Researcher: The target is a DUF2187 domain-containing protein from Bacillaceae: MNELGIAKFKANVQVGDIIRVGTTEIGYNDEKLSYHGEVIAIRDKDFILRESVVEFTISYKSVYWHCAE

The starting design is an 80-residue minibinder: MRRALREGLERLRRRSPELVRALYRLIERFPPEEFVREANRVIAEMPLSARARREAQLFLRPVAEGYFEEAKEALREVAQ

Predicted structure:
Amino acid sequence: MNELGIAKFKANVQVGDIIRVGTTEIGYNDEKLSYHGEVIAIRDKDFILRESVVEFTISYKSVYWHCAE
Amino acid sequence: MRRALREGLERLRRRSPELVRALYRLIERFPPEEFVREANRVIAEMPLSARARREAQLFLRPVAEGYFEEAKEALREVAQ
């Protein structure tokens, strides 16, 4: 996301929200990483998403898509 | 899946051999859900680069998805 998208994310997304997130990061098998989980922290340059029992640190800059569940 | 897990752990070992050893000790002690909870705590508390933290968190995803035994075997191979 660019700076405008980050500001909109921080304004509209709250701790406790369940969201889906698409990122540009490449995981195993050369696939883009996406996530589905609960926001447990919103920080200056990243947020923490709990997917099942795993807690992921996600940079806003890597996010190209997100939506509420 | 086992090969991808092993390769991911080898990358993580280059960045933090201490973390790989900690994960090995945890996976030998705990069943899957407890292992992930303890690993989340260790990853949060240990001084790690952003890349090491990402690699560790990515390793936990297959464990949460049911590949615990494959992850344990990969850790046994890499932590030796």

Where do they meet?

Modeller: Mostly along the target's strands. Binder helix 4 reaches target Glu55 to Thr57 through Gln57, target Leu33 through Leu58, and target Glu51 through Arg61. Helix 3 sets Val36 and Asn40 against target Val53, while Ala4 in helix 1 meets target Tyr28. All structures and outcomes here are computed, not measured. Residues belong to the binder unless marked as the target's.

Researcher: Could Ala4→Thr + Leu58→Arg boost binding?

Modeller: No, predicted binding falls sharply, leaving no reliable pose. Ala4 and Leu58 rest against target Tyr28 and Leu33, a hydrophobic patch that may suit polar replacements poorly, though either mutation could be responsible.

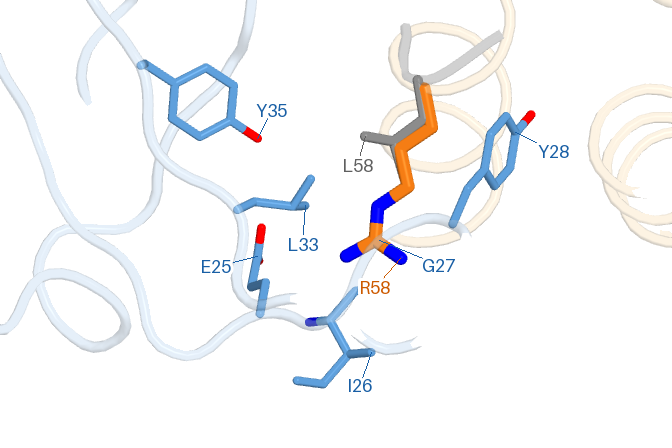
Leu58→Arg overlaid on the earlier pose near target Tyr28 and Leu33, with the old side chain gray, the new orange and target residues blue. These views use one predicted model apiece and draw its polar contacts as dashes; a bond that most other predictions lack is treated as absent in the text.

Researcher: Is binding gained or reduced with Glu65→Gln?

Modeller: Gained, in the prediction, making this the running best. Neither side chain at this helix 4 position contacts the target steadily. Removing a negative charge may ease repulsion from an acidic site.

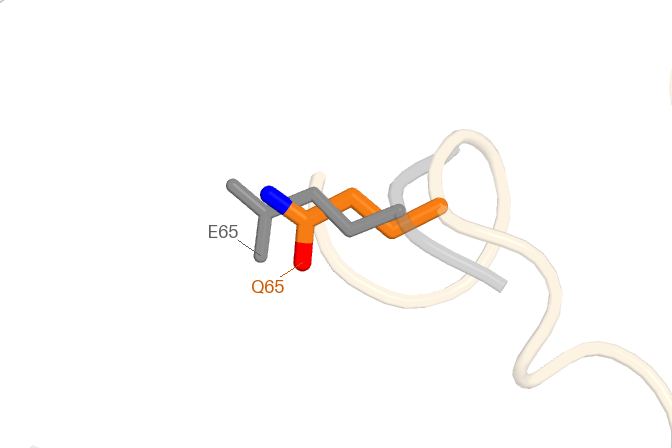
Glu65→Gln, with no target residue close enough to draw.

Researcher: Does Arg53→Leu + Gln57→Lys cost us anything?

Modeller: Yes, a great deal of predicted binding, and no dependable pose remains. Arg53 leans on target Thr57, and Gln57 hydrogen-bonds to the backbone of target Glu55 and Thr57. Lysine cannot both donate and accept hydrogen bonds as an amide does, which may contribute.

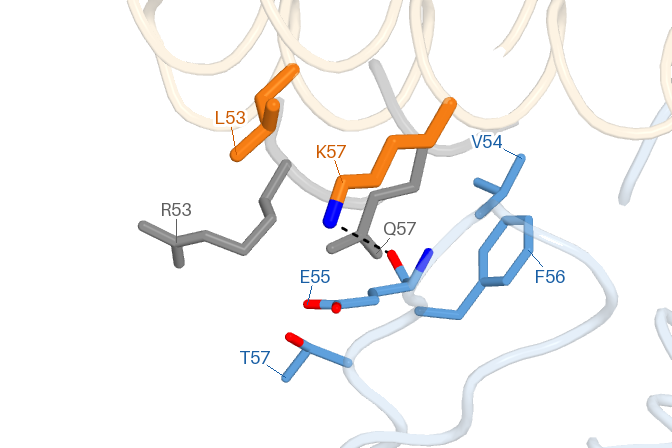
Arg53→Leu + Gln57→Lys beside target Val54 to Thr57.

Researcher: Could Arg54→Lys + Arg61→His strengthen binding?

Modeller: No, it likely weakens it greatly, and the binder's placement becomes uncertain. These helix 4 arginines form salt bridges with target Glu25 and Glu51, respectively. Lysine offers fewer hydrogen bonds, and histidine is shorter and mostly neutral, so both bridges may suffer.

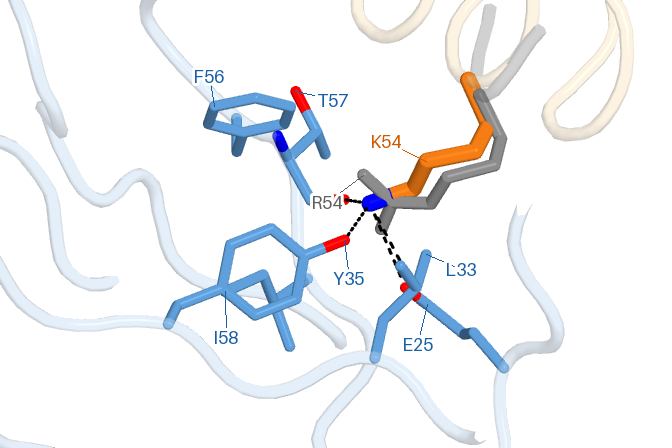
Arg54→Lys near target Glu25, Tyr35 and Thr57.

Researcher: Is binding gained or reduced with Arg54→Asn alone?

Modeller: Greatly reduced, by prediction, with no convincing pose. Arg54 reaches both target Glu25 and the backbone of target Thr57. Short, neutral asparagine probably cannot span them.

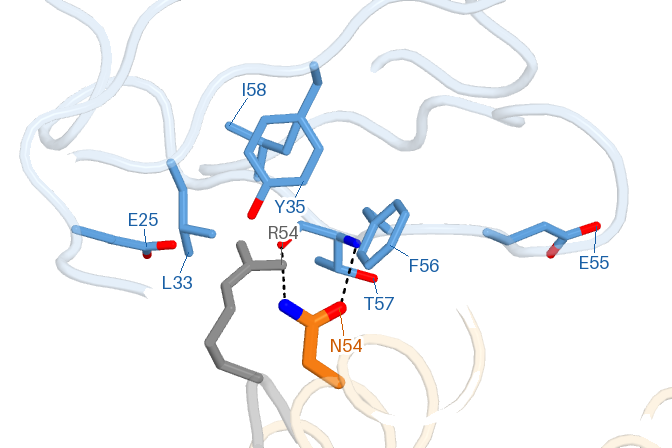
Arg54→Asn near target Glu25, Phe56 and Thr57.

Researcher: Is there a cost to Val36→Leu + Asn40→Ile?

Modeller: Yes, modelled binding drops. Both new side chains touch target Val53, but isoleucine cannot make Asn40's hydrogen bonds to the target backbone. Gln57 also loses its bonds to target Thr57, suggesting that the disturbance spreads to helix 4.

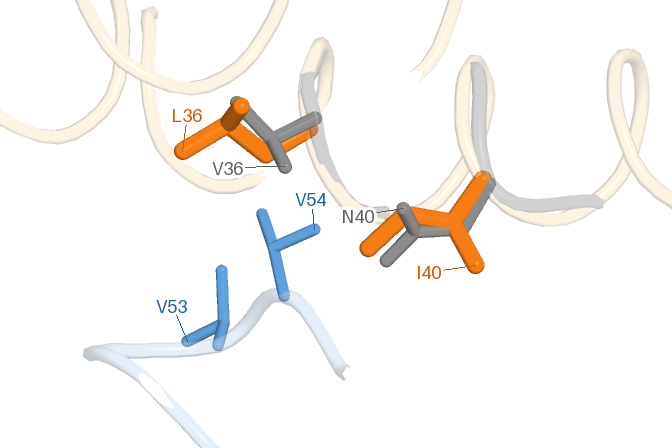
Val36→Leu + Asn40→Ile by target Val53 and Val54, with the old binder overlaid on the new pose.

Researcher: Could Glu33→Asp + Asn40→Ala improve binding?

Modeller: No, it likely reduces it. Asp33 loses a glancing contact with target Val53, Ala40 only grazes target Val53 and Val54, and Val36 leaves both. Losing Asn40's hydrogen bonds is again a plausible cause, though not isolated.

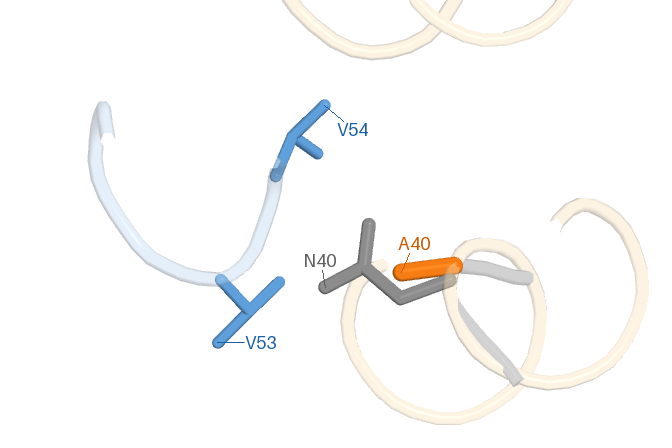
Asn40→Ala by target Val53 and Val54, with the old binder overlaid on the new pose.

Researcher: Is binding gained or reduced with Leu5→Met + Ser16→Asn?

Modeller: Gained, by a large predicted margin, and both join the running best. In helix 1, Met5 brushes target Tyr28, where leucine has no steady contact. Loop position 16 stays off the target. So small a contact change hardly explains the gain.

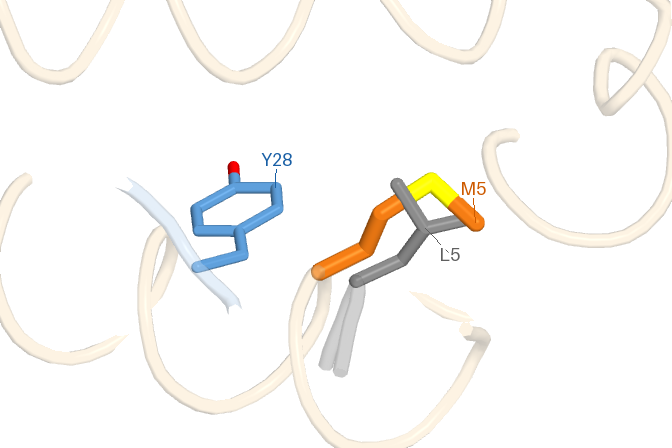
Leu5→Met beside target Tyr28.

Researcher: Do we lose anything with Gln57→Tyr + Pro62→Leu?

Modeller: Yes, computed binding falls steeply. Tyr57 lies against target Val54 and Phe56 but makes none of glutamine's hydrogen bonds, while Leu62 keeps proline's contact with target Tyr28. Packing seems a poor substitute for bonding to this strand.

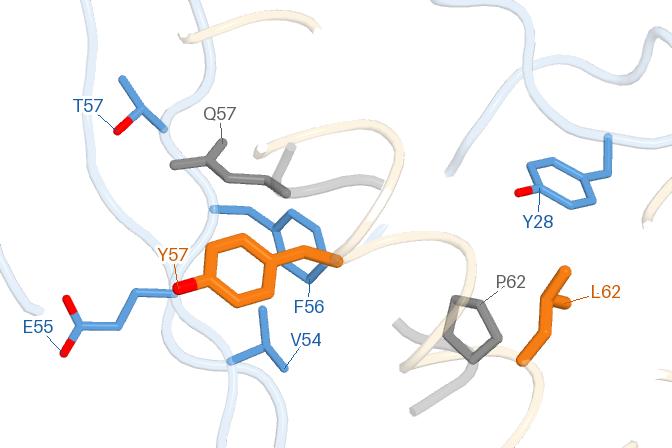
Gln57→Tyr + Pro62→Leu with target Tyr28, Val54 and Phe56.

Researcher: Could Gln57→Ser + Ala64→Phe boost binding?

Modeller: No, a large loss is predicted. Ser57 keeps the backbone bond to target Glu55 but seems too short for target Thr57. Phe64, in helix 4, settles on target Val54 as Val36 loses it, perhaps through crowding.

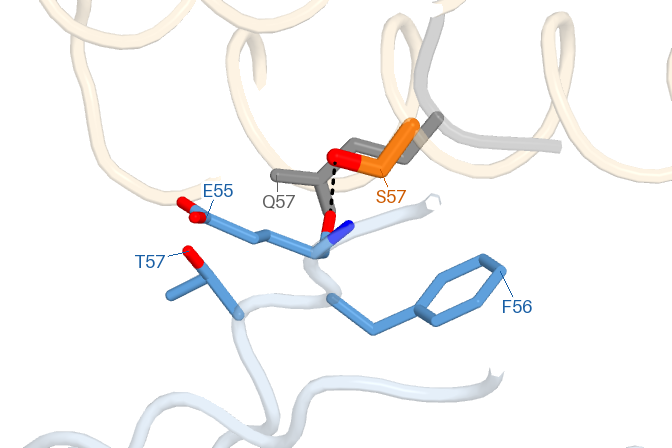
Gln57→Ser beside target Glu55, Phe56 and Thr57.

Researcher: Does binding rise or fall with Glu55→Trp + Leu58→Ile?

Modeller: It falls in the model. Trp55 bonds to the backbone of target Ile26 and covers target Gly27 and Tyr28, and Ile58 adds target Phe56. However, Ala4, Glu33 and Val36 lose contacts, which may outweigh those additions.

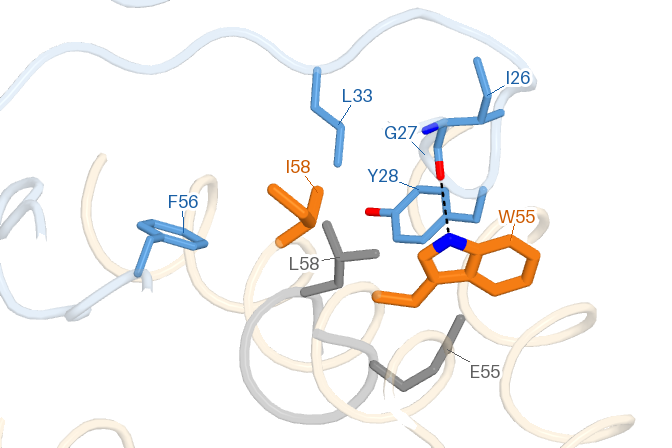
Glu55→Trp + Leu58→Ile among target Ile26, Tyr28, Leu33 and Phe56.

Researcher: Does Arg21→Glu + Gln65→Glu cost us binding?

Modeller: Yes, predicted binding declines. Neither position 21, in helix 2, nor position 65 has steady target contact before or after. Both mutations make the binder more negative, which fits repulsion from an acidic site.

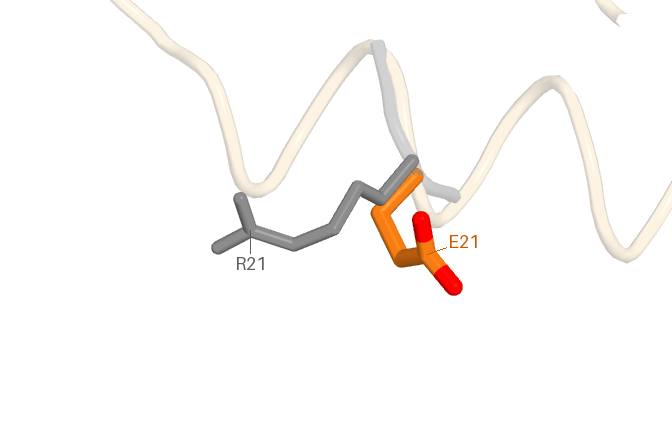
Arg21→Glu, with no target residue within drawing range.

Researcher: Could Phe30→Leu strengthen binding?

Modeller: No, binding likely stays level, so the running best keeps Phe30. Neither residue in this loop engages the target, and Glu33's lost contact with target Val53 appears to matter little.

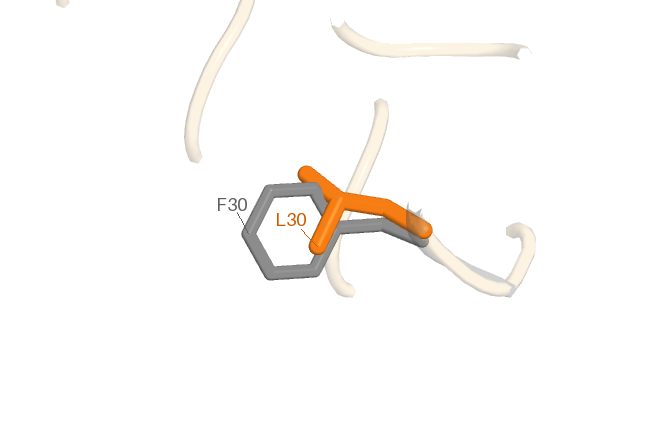
Phe30→Leu, with no target residue near enough to show.

Researcher: Is binding gained or reduced with Glu33→Tyr + Phe59→Ala?

Modeller: Heavily reduced, in the prediction, with no trustworthy pose. Glu33 touches target Val53, and Phe59 makes a backbone hydrogen bond to target Tyr28. Alanine could keep that bond, so the ring may support helix 4, or Tyr33 may be too bulky.

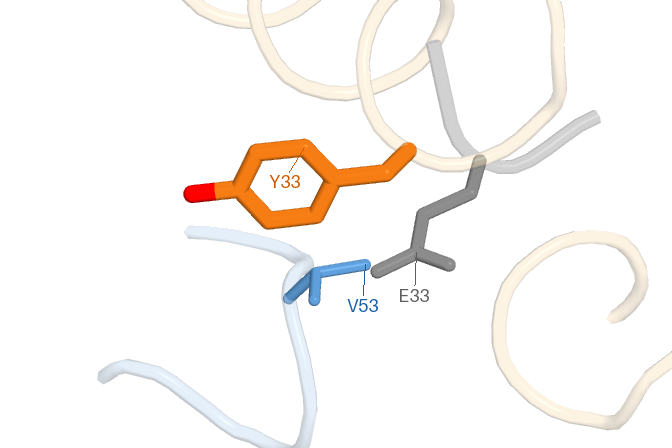
Glu33→Tyr beside target Val53.

Researcher: Does Pro62→Ala + Tyr67→His cost anything?

Modeller: No, it gains predicted binding and becomes the running best. Ala62 touches target Tyr28 more lightly than proline, and loop position 67 stays off the target. Met5 now packs against target Tyr28 and Arg54 adds target Tyr35 and Phe56, while Glu33 and Val36 lose contacts. Removing proline may let helix 4 settle differently.

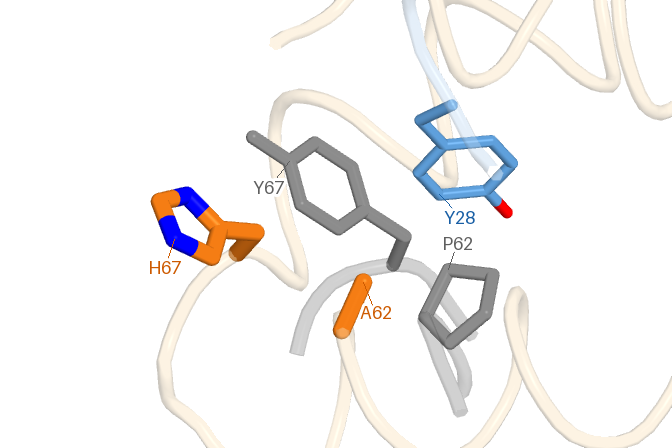
Pro62→Ala + Tyr67→His with target Tyr28.

Researcher: Could Leu58→Val boost binding?

Modeller: No, it likely reduces it sharply. Valine still meets target Tyr28 and Leu33, but Arg54 loses target Tyr35 and Phe56. The shorter, beta-branched side chain may change how helix 4 sits.

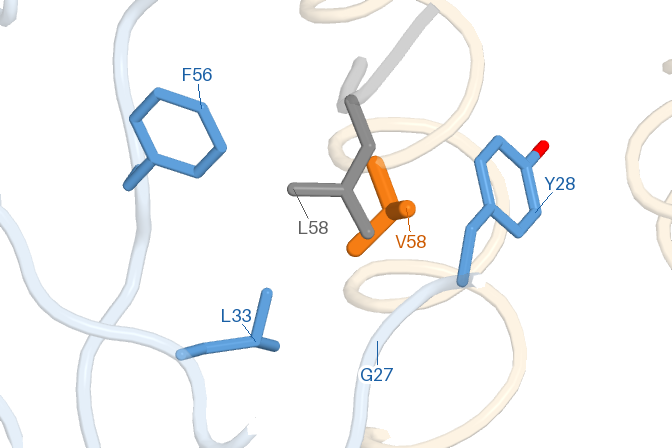
Leu58→Val among target Tyr28, Leu33 and Phe56.

Researcher: Is binding gained or reduced with Ala4→Ile + Gln65→Asn?

Modeller: Much reduced, as modelled. Ile4 keeps target Tyr28, but Met1 and Met5 lose it, possibly crowded out. Gln65, which by this step hydrogen-bonds to target Glu51, gives way to a shorter amide that bonds to target Ser52 instead.

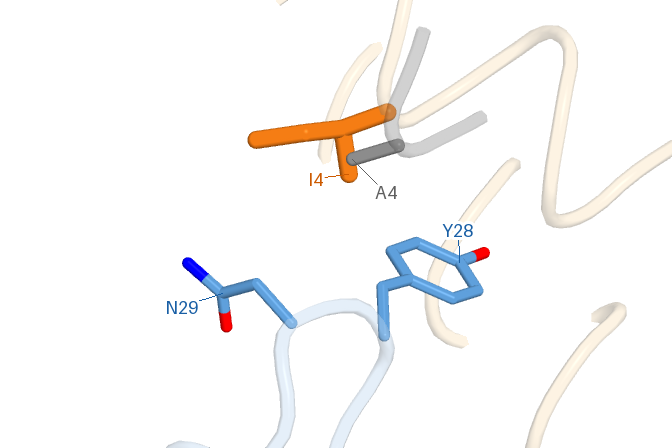
Ala4→Ile beside target Tyr28 and Asn29.

Researcher: Is there a cost to Arg54→Asp + Leu58→Arg?

Modeller: Yes, a large predicted one, with no credible pose. Aspartate would put a like charge where Arg54 pairs with target Glu25, and Arg58 would bring charge to leucine's place against target Tyr28 and Leu33. Either could be damaging.

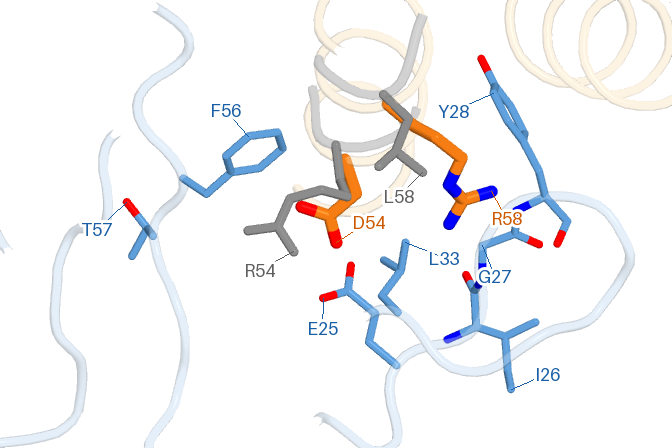
Arg54→Asp + Leu58→Arg overlaid on the earlier pose near target Glu25, Tyr28 and Leu33.

Researcher: Could Arg54→Ser improve binding?

Modeller: No, expected binding is far weaker. Serine hydrogen-bonds to target Glu25 but gives up the salt bridge and the contacts with target Tyr35, Phe56 and Thr57. Arginine's reach and charge probably both matter.

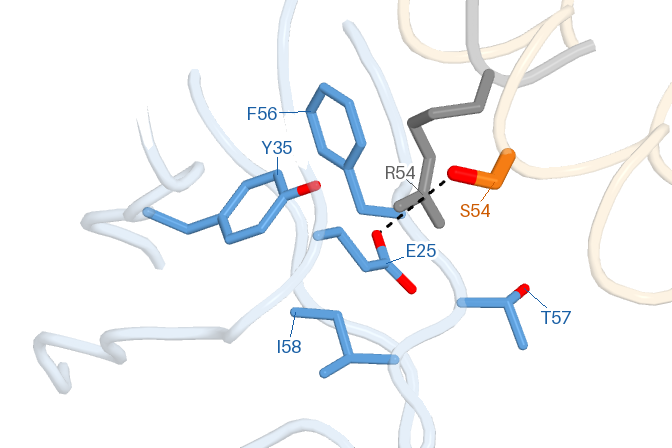
Arg54→Ser near target Glu25, Tyr35 and Phe56.

Researcher: Which design is best overall?

Modeller: The one carrying Leu5→Met + Ser16→Asn + Pro62→Ala + Glu65→Gln + Tyr67→His, predicted to bind far better than the start: MRRAMREGLERLRRRNPELVRALYRLIERFPPEEFVREANRVIAEMPLSARARREAQLFLRAVAQGHFEEAKEALREVAQ

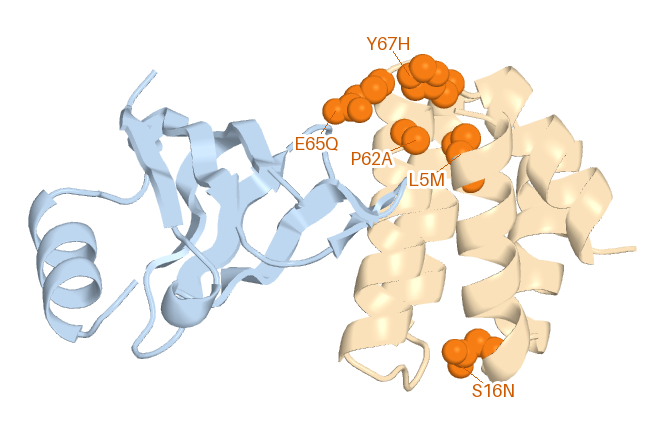
The final complex, with the target pale blue, the binder pale orange and side chains that differ from the start as orange spheres.

Researcher: What does this target want from a binder?

Modeller: The predictions favor an interface carried by helix 4. Arginines at 54 and 61 pair with target Glu25 and Glu51, glutamine at 57 bonds to the target's strand backbone, and leucine at 58 fits against target Tyr28 and Leu33. Neutral glutamine suits position 65. Single mutations support the choices at 54, 58 and 65, while the others rest on paired steps.

Around that core, they favor Asn40's amide against the target backbone, and small Ala4 with flexible Met1 and Met5 around target Tyr28, with Phe59 and Ala62 nearby. They argue against adding negative charge, shortening Arg54, replacing the amides at 40 and 57, or putting charged or beta-branched residues at 58. Bulky additions also deserve caution, since their new contacts can come with the loss of existing ones.